The target is a DUF4248 domain-containing protein from Bacteroides, possibly a single domain of it: MDNLKEFEEEVEERTWVINGFKTFSIVAQEYFPEYANSDAASKRMRNEIESDKLLFKEMQAAHYVHETTRLSPKQQQILFMIWGPEKIIIRYHITHK

The starting design is a 67-residue minibinder: SPLTPEERRIVEEAVASLLAFVETVERADERGEQPNPPFTPRVPPRLIEPIFARARERLPEVRAARQ

Backbone model:
Amino acid sequence: MDNLKEFEEEVEERTWVINGFKTFSIVAQEYFPEYANSDAASKRMRNEIESDKLLFKEMQAAHYVHETTRLSPKQQQILFMIWGPEKIIIRYHITHK
Amino acid sequence: SPLTPEERRIVEEAVASLLAFVETVERADERGEQPNPPFTPRVPPRLIEPIFARARERLPEVRAARQ
Repeated sequence: MDNLKEFEEEVEERTWVINGFKTFSIVAQEYFPEYANSDAASKRMRNEIESDKLLFKEMQAAHYVHETTRLSPKQQQILFMIWGPEKIIIRYHITHK
Repeated sequence: SPLTPEERRIVEEAVASLLAFVETVERADERGEQPNPPFTPRVPPRLIEPIFARARERLPEVRAARQ
């Protein structure tokens, strides 16, 4: 209570859930919305995963392969932890005006 | 700019919640079950990136302690 009084910046509540498998291309478009189609976003996401040594090792331990088309809950959690929640970086830059 | 002591306290509380969420996902994955509690921080949006950065630093320690 007292700490909130000293913290004047607006607080937001946001919820993230992982609900079973999720299509790779959907997740890719969420992380790389600058791409016009899902194939381009997916190619970028595969490259980003496979070029990051730590991320790639963790994803492989969770059974990621280059041909992966659906992300397991564990794979989603790994991306979530390393890249942060999708869209938040873009939204925070826009909304902090 | 650096986080204030109060901001650091808020970050650490959210990090504990995030790490608990990760454990829930990992446990459910091992059992083929749906993770149940979501991750629902109530924080200023600019603290989200620090929360994830700190959680990434702590995750190996938490996993080691769990084994």

The site combines a strand (target W16, V17 and I18), the acidic loop before it, and a helical surface running from target P73 to Y92. The binder lies across it with two helices and the segment linking them. In the first helix, binder L18, F21, V22 and V25 cover a largely hydrophobic patch formed by target I18, P73, Q77, F80 and M81. In the link, binder F39, P41 and V43 make backbone hydrogen bonds with target W16, R14 and E12. From the second helix, binder F52 and R56 both reach target M81.

All structures here are computed, and each verdict on binding comes from a prediction of interface quality, not a measurement. Every variant is made from, and compared with, the working design, meaning the best one so far.

## Variant 1

P38V/P41D/R63G makes predicted affinity much lower. In the starting design, binder P38 rests on target T15 and V17, P41 lies against target W16, and R63 forms a salt bridge with target E58. Losing two prolines may loosen the link, and aspartate adds negative charge near an acidic loop. The variant has no reliable modelled pose, so these remain guesses.

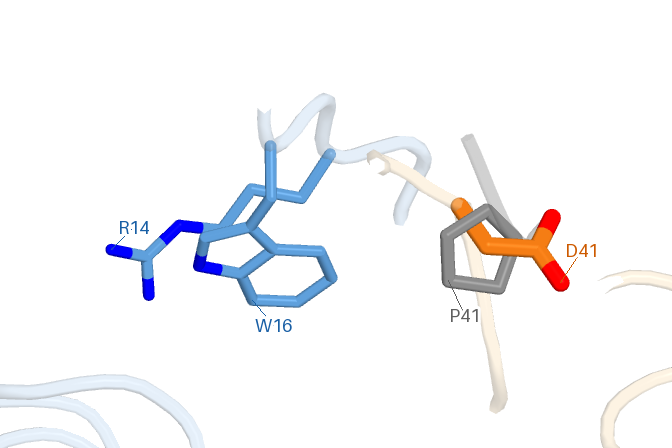
P41D beside target R14 and W16, with the variant laid onto the earlier pose (old side chain gray, new one orange, target residues blue). The close-ups each come from a single predicted structure, whose polar contacts are dashed; the text follows the consensus of the predictions, so the two can differ.

## Variant 2

T40Y/P44Y/R56V scores far below the working design. Binder T40 hydrogen-bonds to target T15, P44 touches target E9 and V11, and R56 hydrogen-bonds to the backbone of target M81 and I82. Tyrosines may be too bulky for the link, and valine cannot make arginine's side-chain bonds. No convincing complex emerges to show which matters.

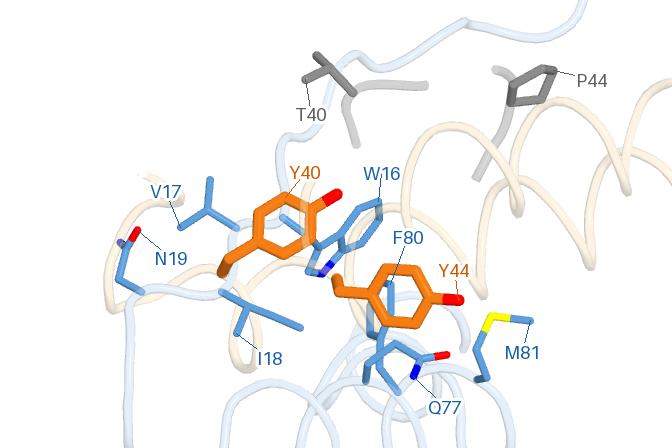
P44Y and T40Y, overlaid on the earlier pose, with target residues including W16, I18 and F80.

## Variant 3

With P45I/R46Y/R63E, predicted affinity decreases sharply. Binder P45 starts the second helix against target E12 and Y92, while R46 and R63 pair with target E9 and E58. Removing one positive charge and reversing another plausibly suits these acidic partners poorly, although the new pose is too uncertain to confirm it.

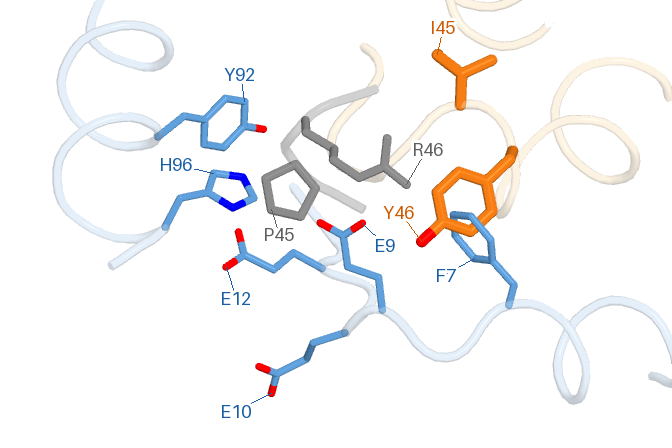
R46Y and P45I, superimposed on the earlier pose, with target E9, E12, Y92 and H96.

## Variant 4

P41K alone gives a much lower predicted affinity. The binder's proline sits against target W16 and makes a backbone hydrogen bond with target R14. Lysine keeps neither interaction and only grazes R14, and a new contact between binder R42 and target V11 does not compensate. The proline ring probably both shapes the loop and supplies a compact nonpolar surface, which would also fit the result with aspartate in variant 1.

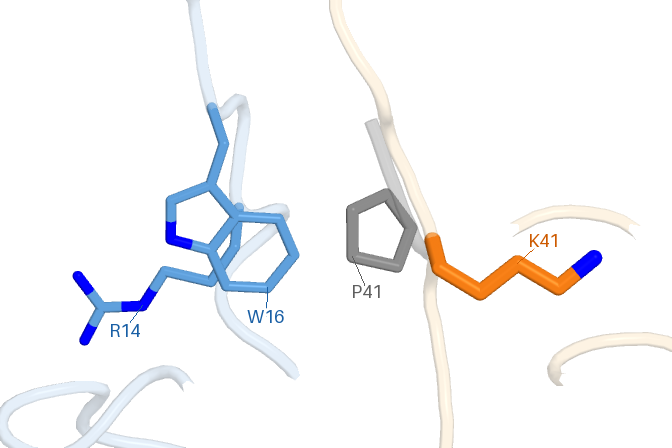
P41K next to target R14 and W16.

## Variant 5

L18W/P45G/F52W scores far below the working design. Binder L18 and F52 both lie on target F80 and M81, with F52 also reaching target G84 and P85. Two tryptophans may overfill this shared space, while glycine removes the ring that touches target E12. The complex cannot be modelled with confidence, leaving the cause open.

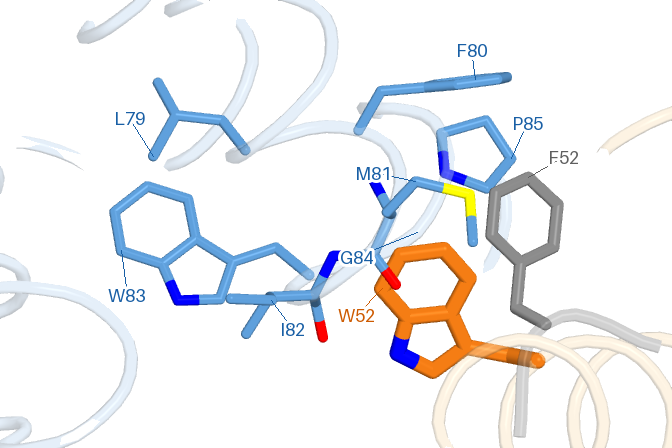
F52W, placed on the earlier pose, near target F80, M81, G84 and P85.

## Variant 6

Predicted affinity is far lower for V25Y/F52Y/R56L. Binder V25 fits among target I18, P73 and Q77, where tyrosine would need much more room. F52Y brings a hydroxyl to a nonpolar patch, and R56L gives up the arginine that bonds to the target backbone. Any of these could be costly, and there is no dependable pose to inspect.

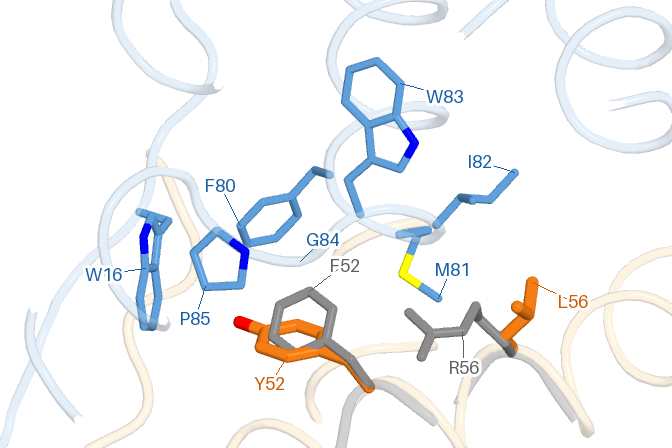
F52Y and R56L, laid onto the earlier pose, with target F80, M81, I82 and P85.

## Variant 7

E7M/T40S/I48L increases predicted affinity. Binder E7, in the first helix, has no lasting contact with the target, whereas methionine reaches the ring of target F7. Binder S40 retains the hydrogen bond to target T15 but no longer touches E13. In the second helix, binder L48 stays on target P85 and trades I88 for R14 and W16.

Exchanging an acid for a hydrophobic side chain at the edge of the site is a plausible source of the gain, but no replacement is tested alone. All three enter the working design.

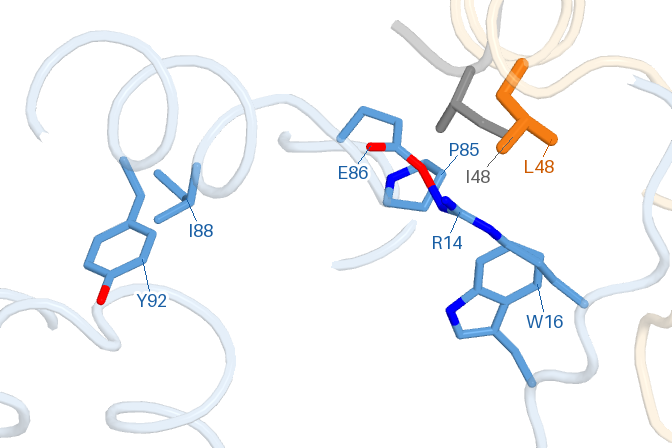
I48L among target R14, W16, P85 and I88.

## Variant 8

For F39N/S40A/L47F, predicted affinity decreases greatly. Binder F39 pairs its backbone with target W16 and sets its ring against W16 and F80, while asparagine holds no stable contact. Alanine lacks the hydroxyl that binder S40 can offer target T15. The binder adopts a different pose, with A40 brushing target I89, I90 and R91, and the previously unengaged position 47 brushing target E34. This suggests that the link has lost its anchor.

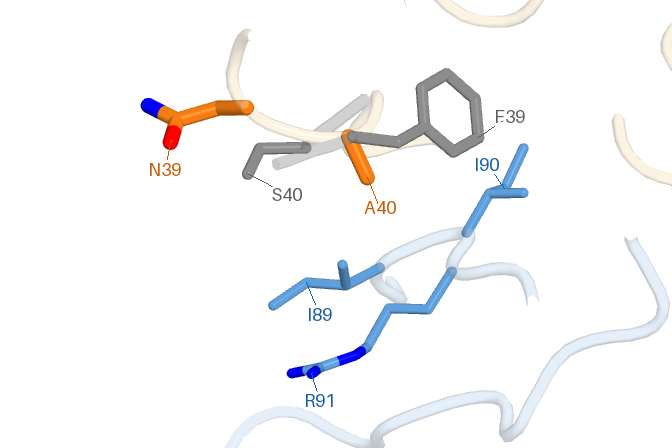
S40A and F39N, with the old binder laid onto the new pose, near target I89, I90 and R91.

## Variant 9

E6Y/L18I/E26D scores well below the working design, by a large margin. Tyrosine loses the contact of binder E6 with target F7, and neighbouring binder M7 loses it too. Isoleucine at binder position 18 keeps target M81 but not F80. Binder D26, meanwhile, turns a simple touch on target K74 into a salt bridge and adds a hydrogen bond to target Q77. The lost packing may outweigh these polar gains.

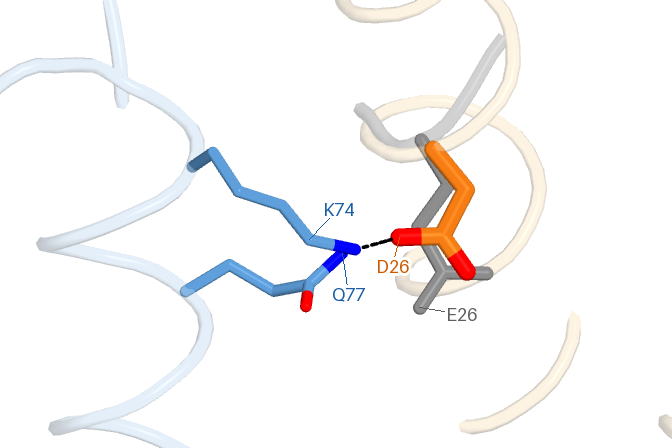
E26D with target K74 and Q77.

## Variant 10

L18F/L48V/F52M leaves predicted affinity much lower. Binder L18 and F52 share target F80 and M81, and L48 spans target R14, W16 and P85. All three replacements remain hydrophobic, so shape probably matters as well as oiliness. Without a trustworthy pose, the loss cannot be assigned to one position.

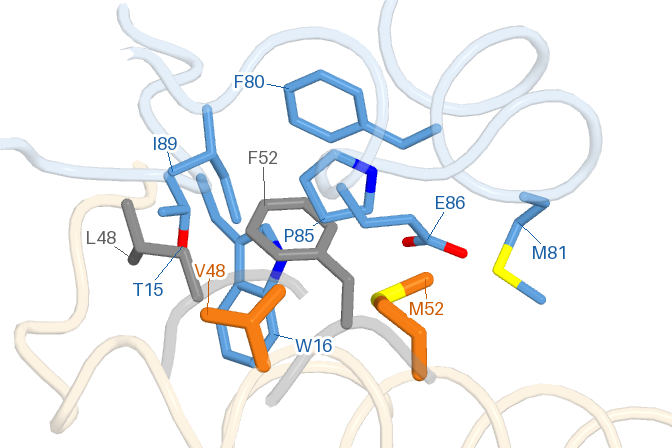
F52M and L48V with target residues including W16, F80, M81 and P85.

## Variant 11

Predicted affinity is higher with E26D/Q34N/E49P. As in variant 9, binder D26 makes a salt bridge with target K74 and a hydrogen bond to Q77, and the backbone of binder V22 also bonds to Q77. Binder N34, in the link, only skims target G20. P49, early in the second helix, lightly touches target E86, so removing the glutamate may relieve some repulsion.

E26D has now appeared in both a loss and a gain, which shows how little a grouped result says about one member. All three replacements are carried forward.

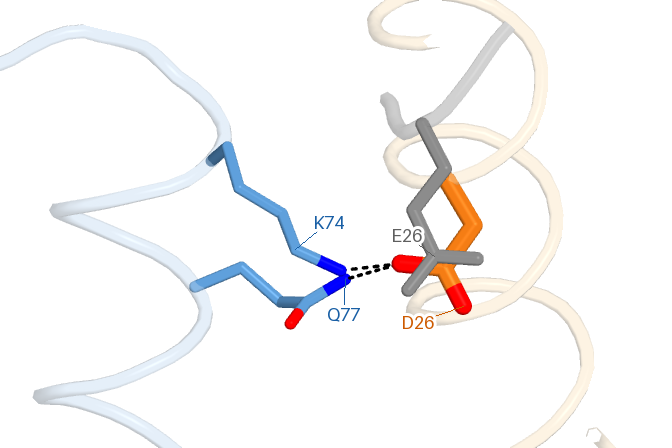
E26D between target K74 and Q77.

## Variant 12

P37A scores above the working design. Both residues make a backbone hydrogen bond from the binder's short strand to target I18, so the visible differences lie elsewhere. Binder V25 and P35 now settle against I18, and N34 against target G20, while binder N36, L48 and F52 lose contact with target N19, P85 and G84, respectively. Alanine allows more backbone freedom and may let this region fit more closely around I18. It joins the working design.

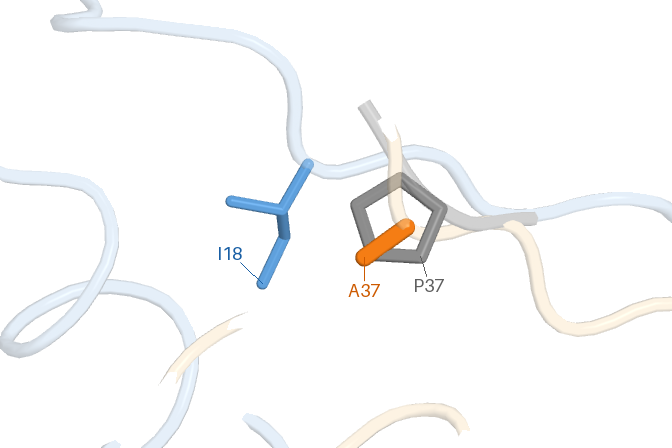
P37A alongside target I18.

## Variant 13

D29F/P35I/F39L decreases predicted affinity substantially. Binder F29 extends its contact from target K74 to A62 and H63. Binder I35 gains a backbone hydrogen bond with target G20 but gives up the proline's packing on I18 and N19, and binder V25 also leaves I18. L39 keeps the same partners as phenylalanine, target W16 and F80. Poorer coverage of target I18 is one possible cause, though the smaller side chain at position 39 may contribute.

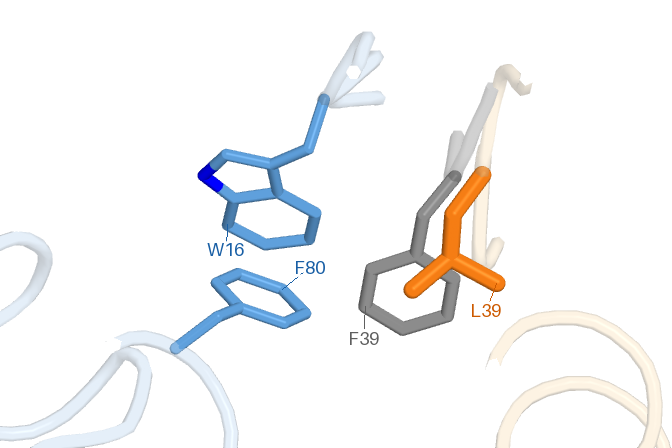
F39L against target W16 and F80.

## Variant 14

With F39M, predicted affinity is lower. Methionine preserves the backbone hydrogen bond with target W16 but loses the side-chain packing on W16 and F80. Because this replacement is made alone, it is direct evidence for phenylalanine here. A flat, rigid ring probably fits these two aromatic residues better than a flexible chain does.

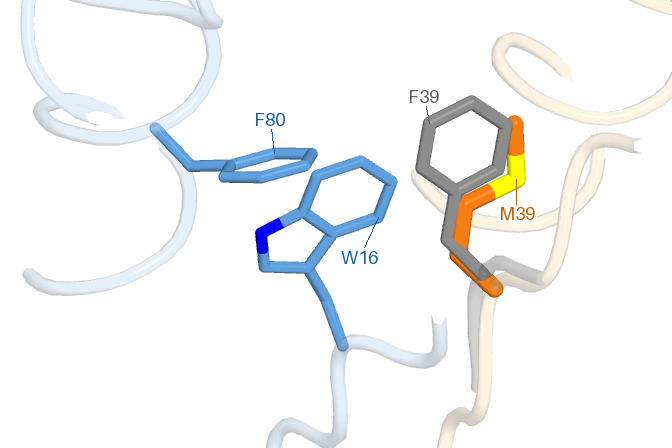
F39M beside target W16 and F80.

## Variant 15

P49W leaves predicted affinity essentially unchanged. In the working design, binder P49 now rests on target P85 and I89. Tryptophan keeps I89 and exchanges P85 for H93, while binder P45 loses target Y92. The position seems to have room for a large side chain without profiting from it, and proline stays.

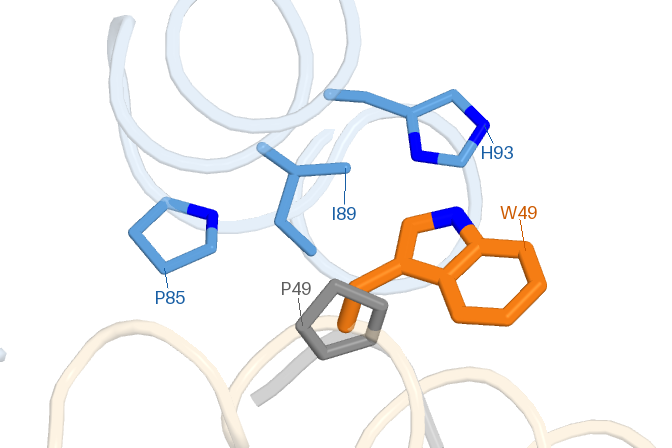
P49W with target P85, I89 and H93.

## Variant 16

F21L/N36L/R63L scores far below the working design. Leucine at binder position 21 loses the ring's packing on target I18 and F80, showing only a backbone hydrogen bond to Q77. Binder L36 gains contact with target N19. L63 touches target E58 and escapes the like charge of K74, but forfeits arginine's hydrogen bond to Q77. Uncovering the hydrophobic patch is a likely cost, though it is not isolated.

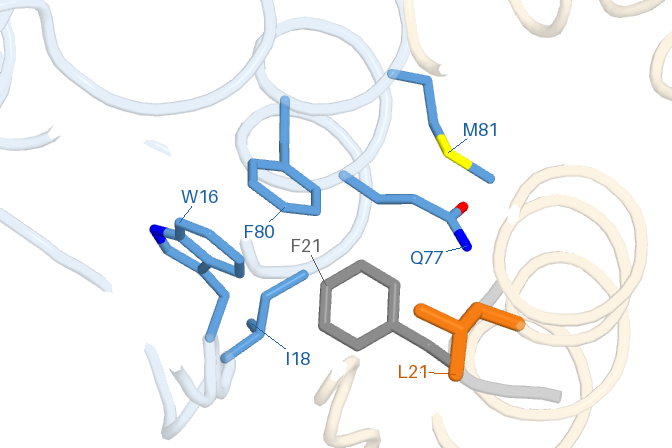
F21L near target I18, Q77 and F80.

## Variant 17

Predicted affinity decreases steeply with E6Q/P44K/R56I. In the working design, binder E6 touches target L4, P44 nestles among target F7, E10 and V11, and R56 bonds to the backbone of target M81. No credible pose is found for the variant. Every replacement of binder P44 or R56 has accompanied a large loss, but always together with other changes.

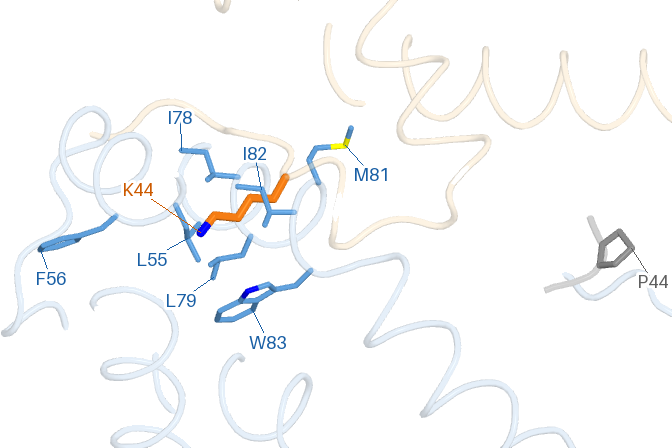
P44K, with the variant overlaid on the earlier pose, and target residues including L55, F56, M81 and I82.

## Variant 18

P38A scores about level with the working design. Binder P38 by now only brushes target W16 and V17, and alanine sits just as lightly on T15, W16 and V17. This side chain seems to contribute little, and the replacement is not kept.

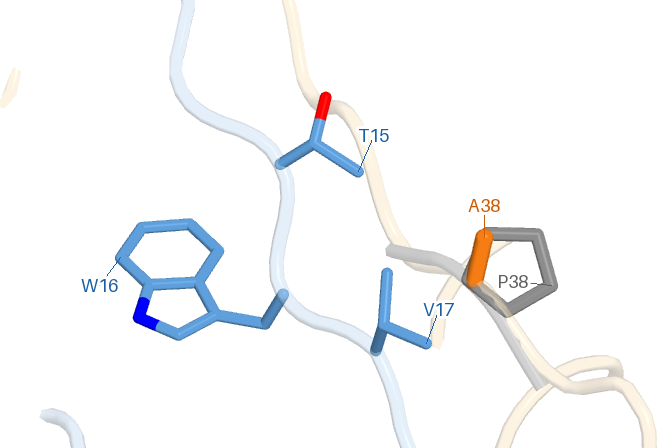
P38A over target T15, W16 and V17.

## The resulting design

The best design overall is variant 12, which carries E7M/E26D/Q34N/P37A/T40S/I48L/E49P. Its predicted affinity is much higher than that of the starting design, and its interface is modelled with confidence.

Its sequence is: SPLTPEMRRIVEEAVASLLAFVETVDRADERGENPNAPFSPRVPPRLLPPIFARARERLPEVRAARQ

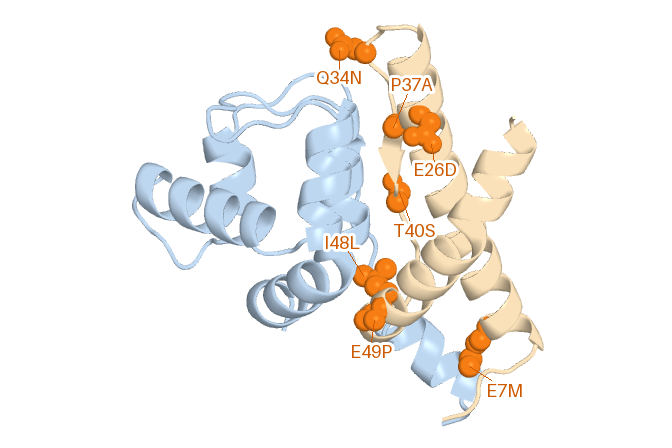
The whole final complex, with the target pale blue, the binder pale orange and side chains that differ from the start as orange spheres.

## What this target wants

The predictions favor a binder that pairs its backbone with the target strand and covers target W16, I18, F80 and M81 with well-fitted nonpolar side chains. The clearest evidence comes from single replacements in the binder: phenylalanine over methionine at 39, proline over lysine at 41, and alanine over proline at 37. Grouped results also support keeping binder L18, F21, V25, P35 and F52 on the hydrophobic surface, with P44 and P45 at the end of the link.

Around that core, the favored design places binder M7 on target F7, D26 against target K74 and Q77, and a small hydroxyl side chain at 40 against target T15. Binder R42 and R46 meet target E13 and E10, and R56 bonds to the backbone of target M81. The separate value of these contacts is untested. Binder positions 38 and 49 appear more forgiving, accepting alanine and tryptophan, respectively.

The predictions argue against putting a charge at binder position 41, giving up the aromatic ring at 39 and, less directly, enlarging or reshaping the core side chains or removing the arginines that face the target.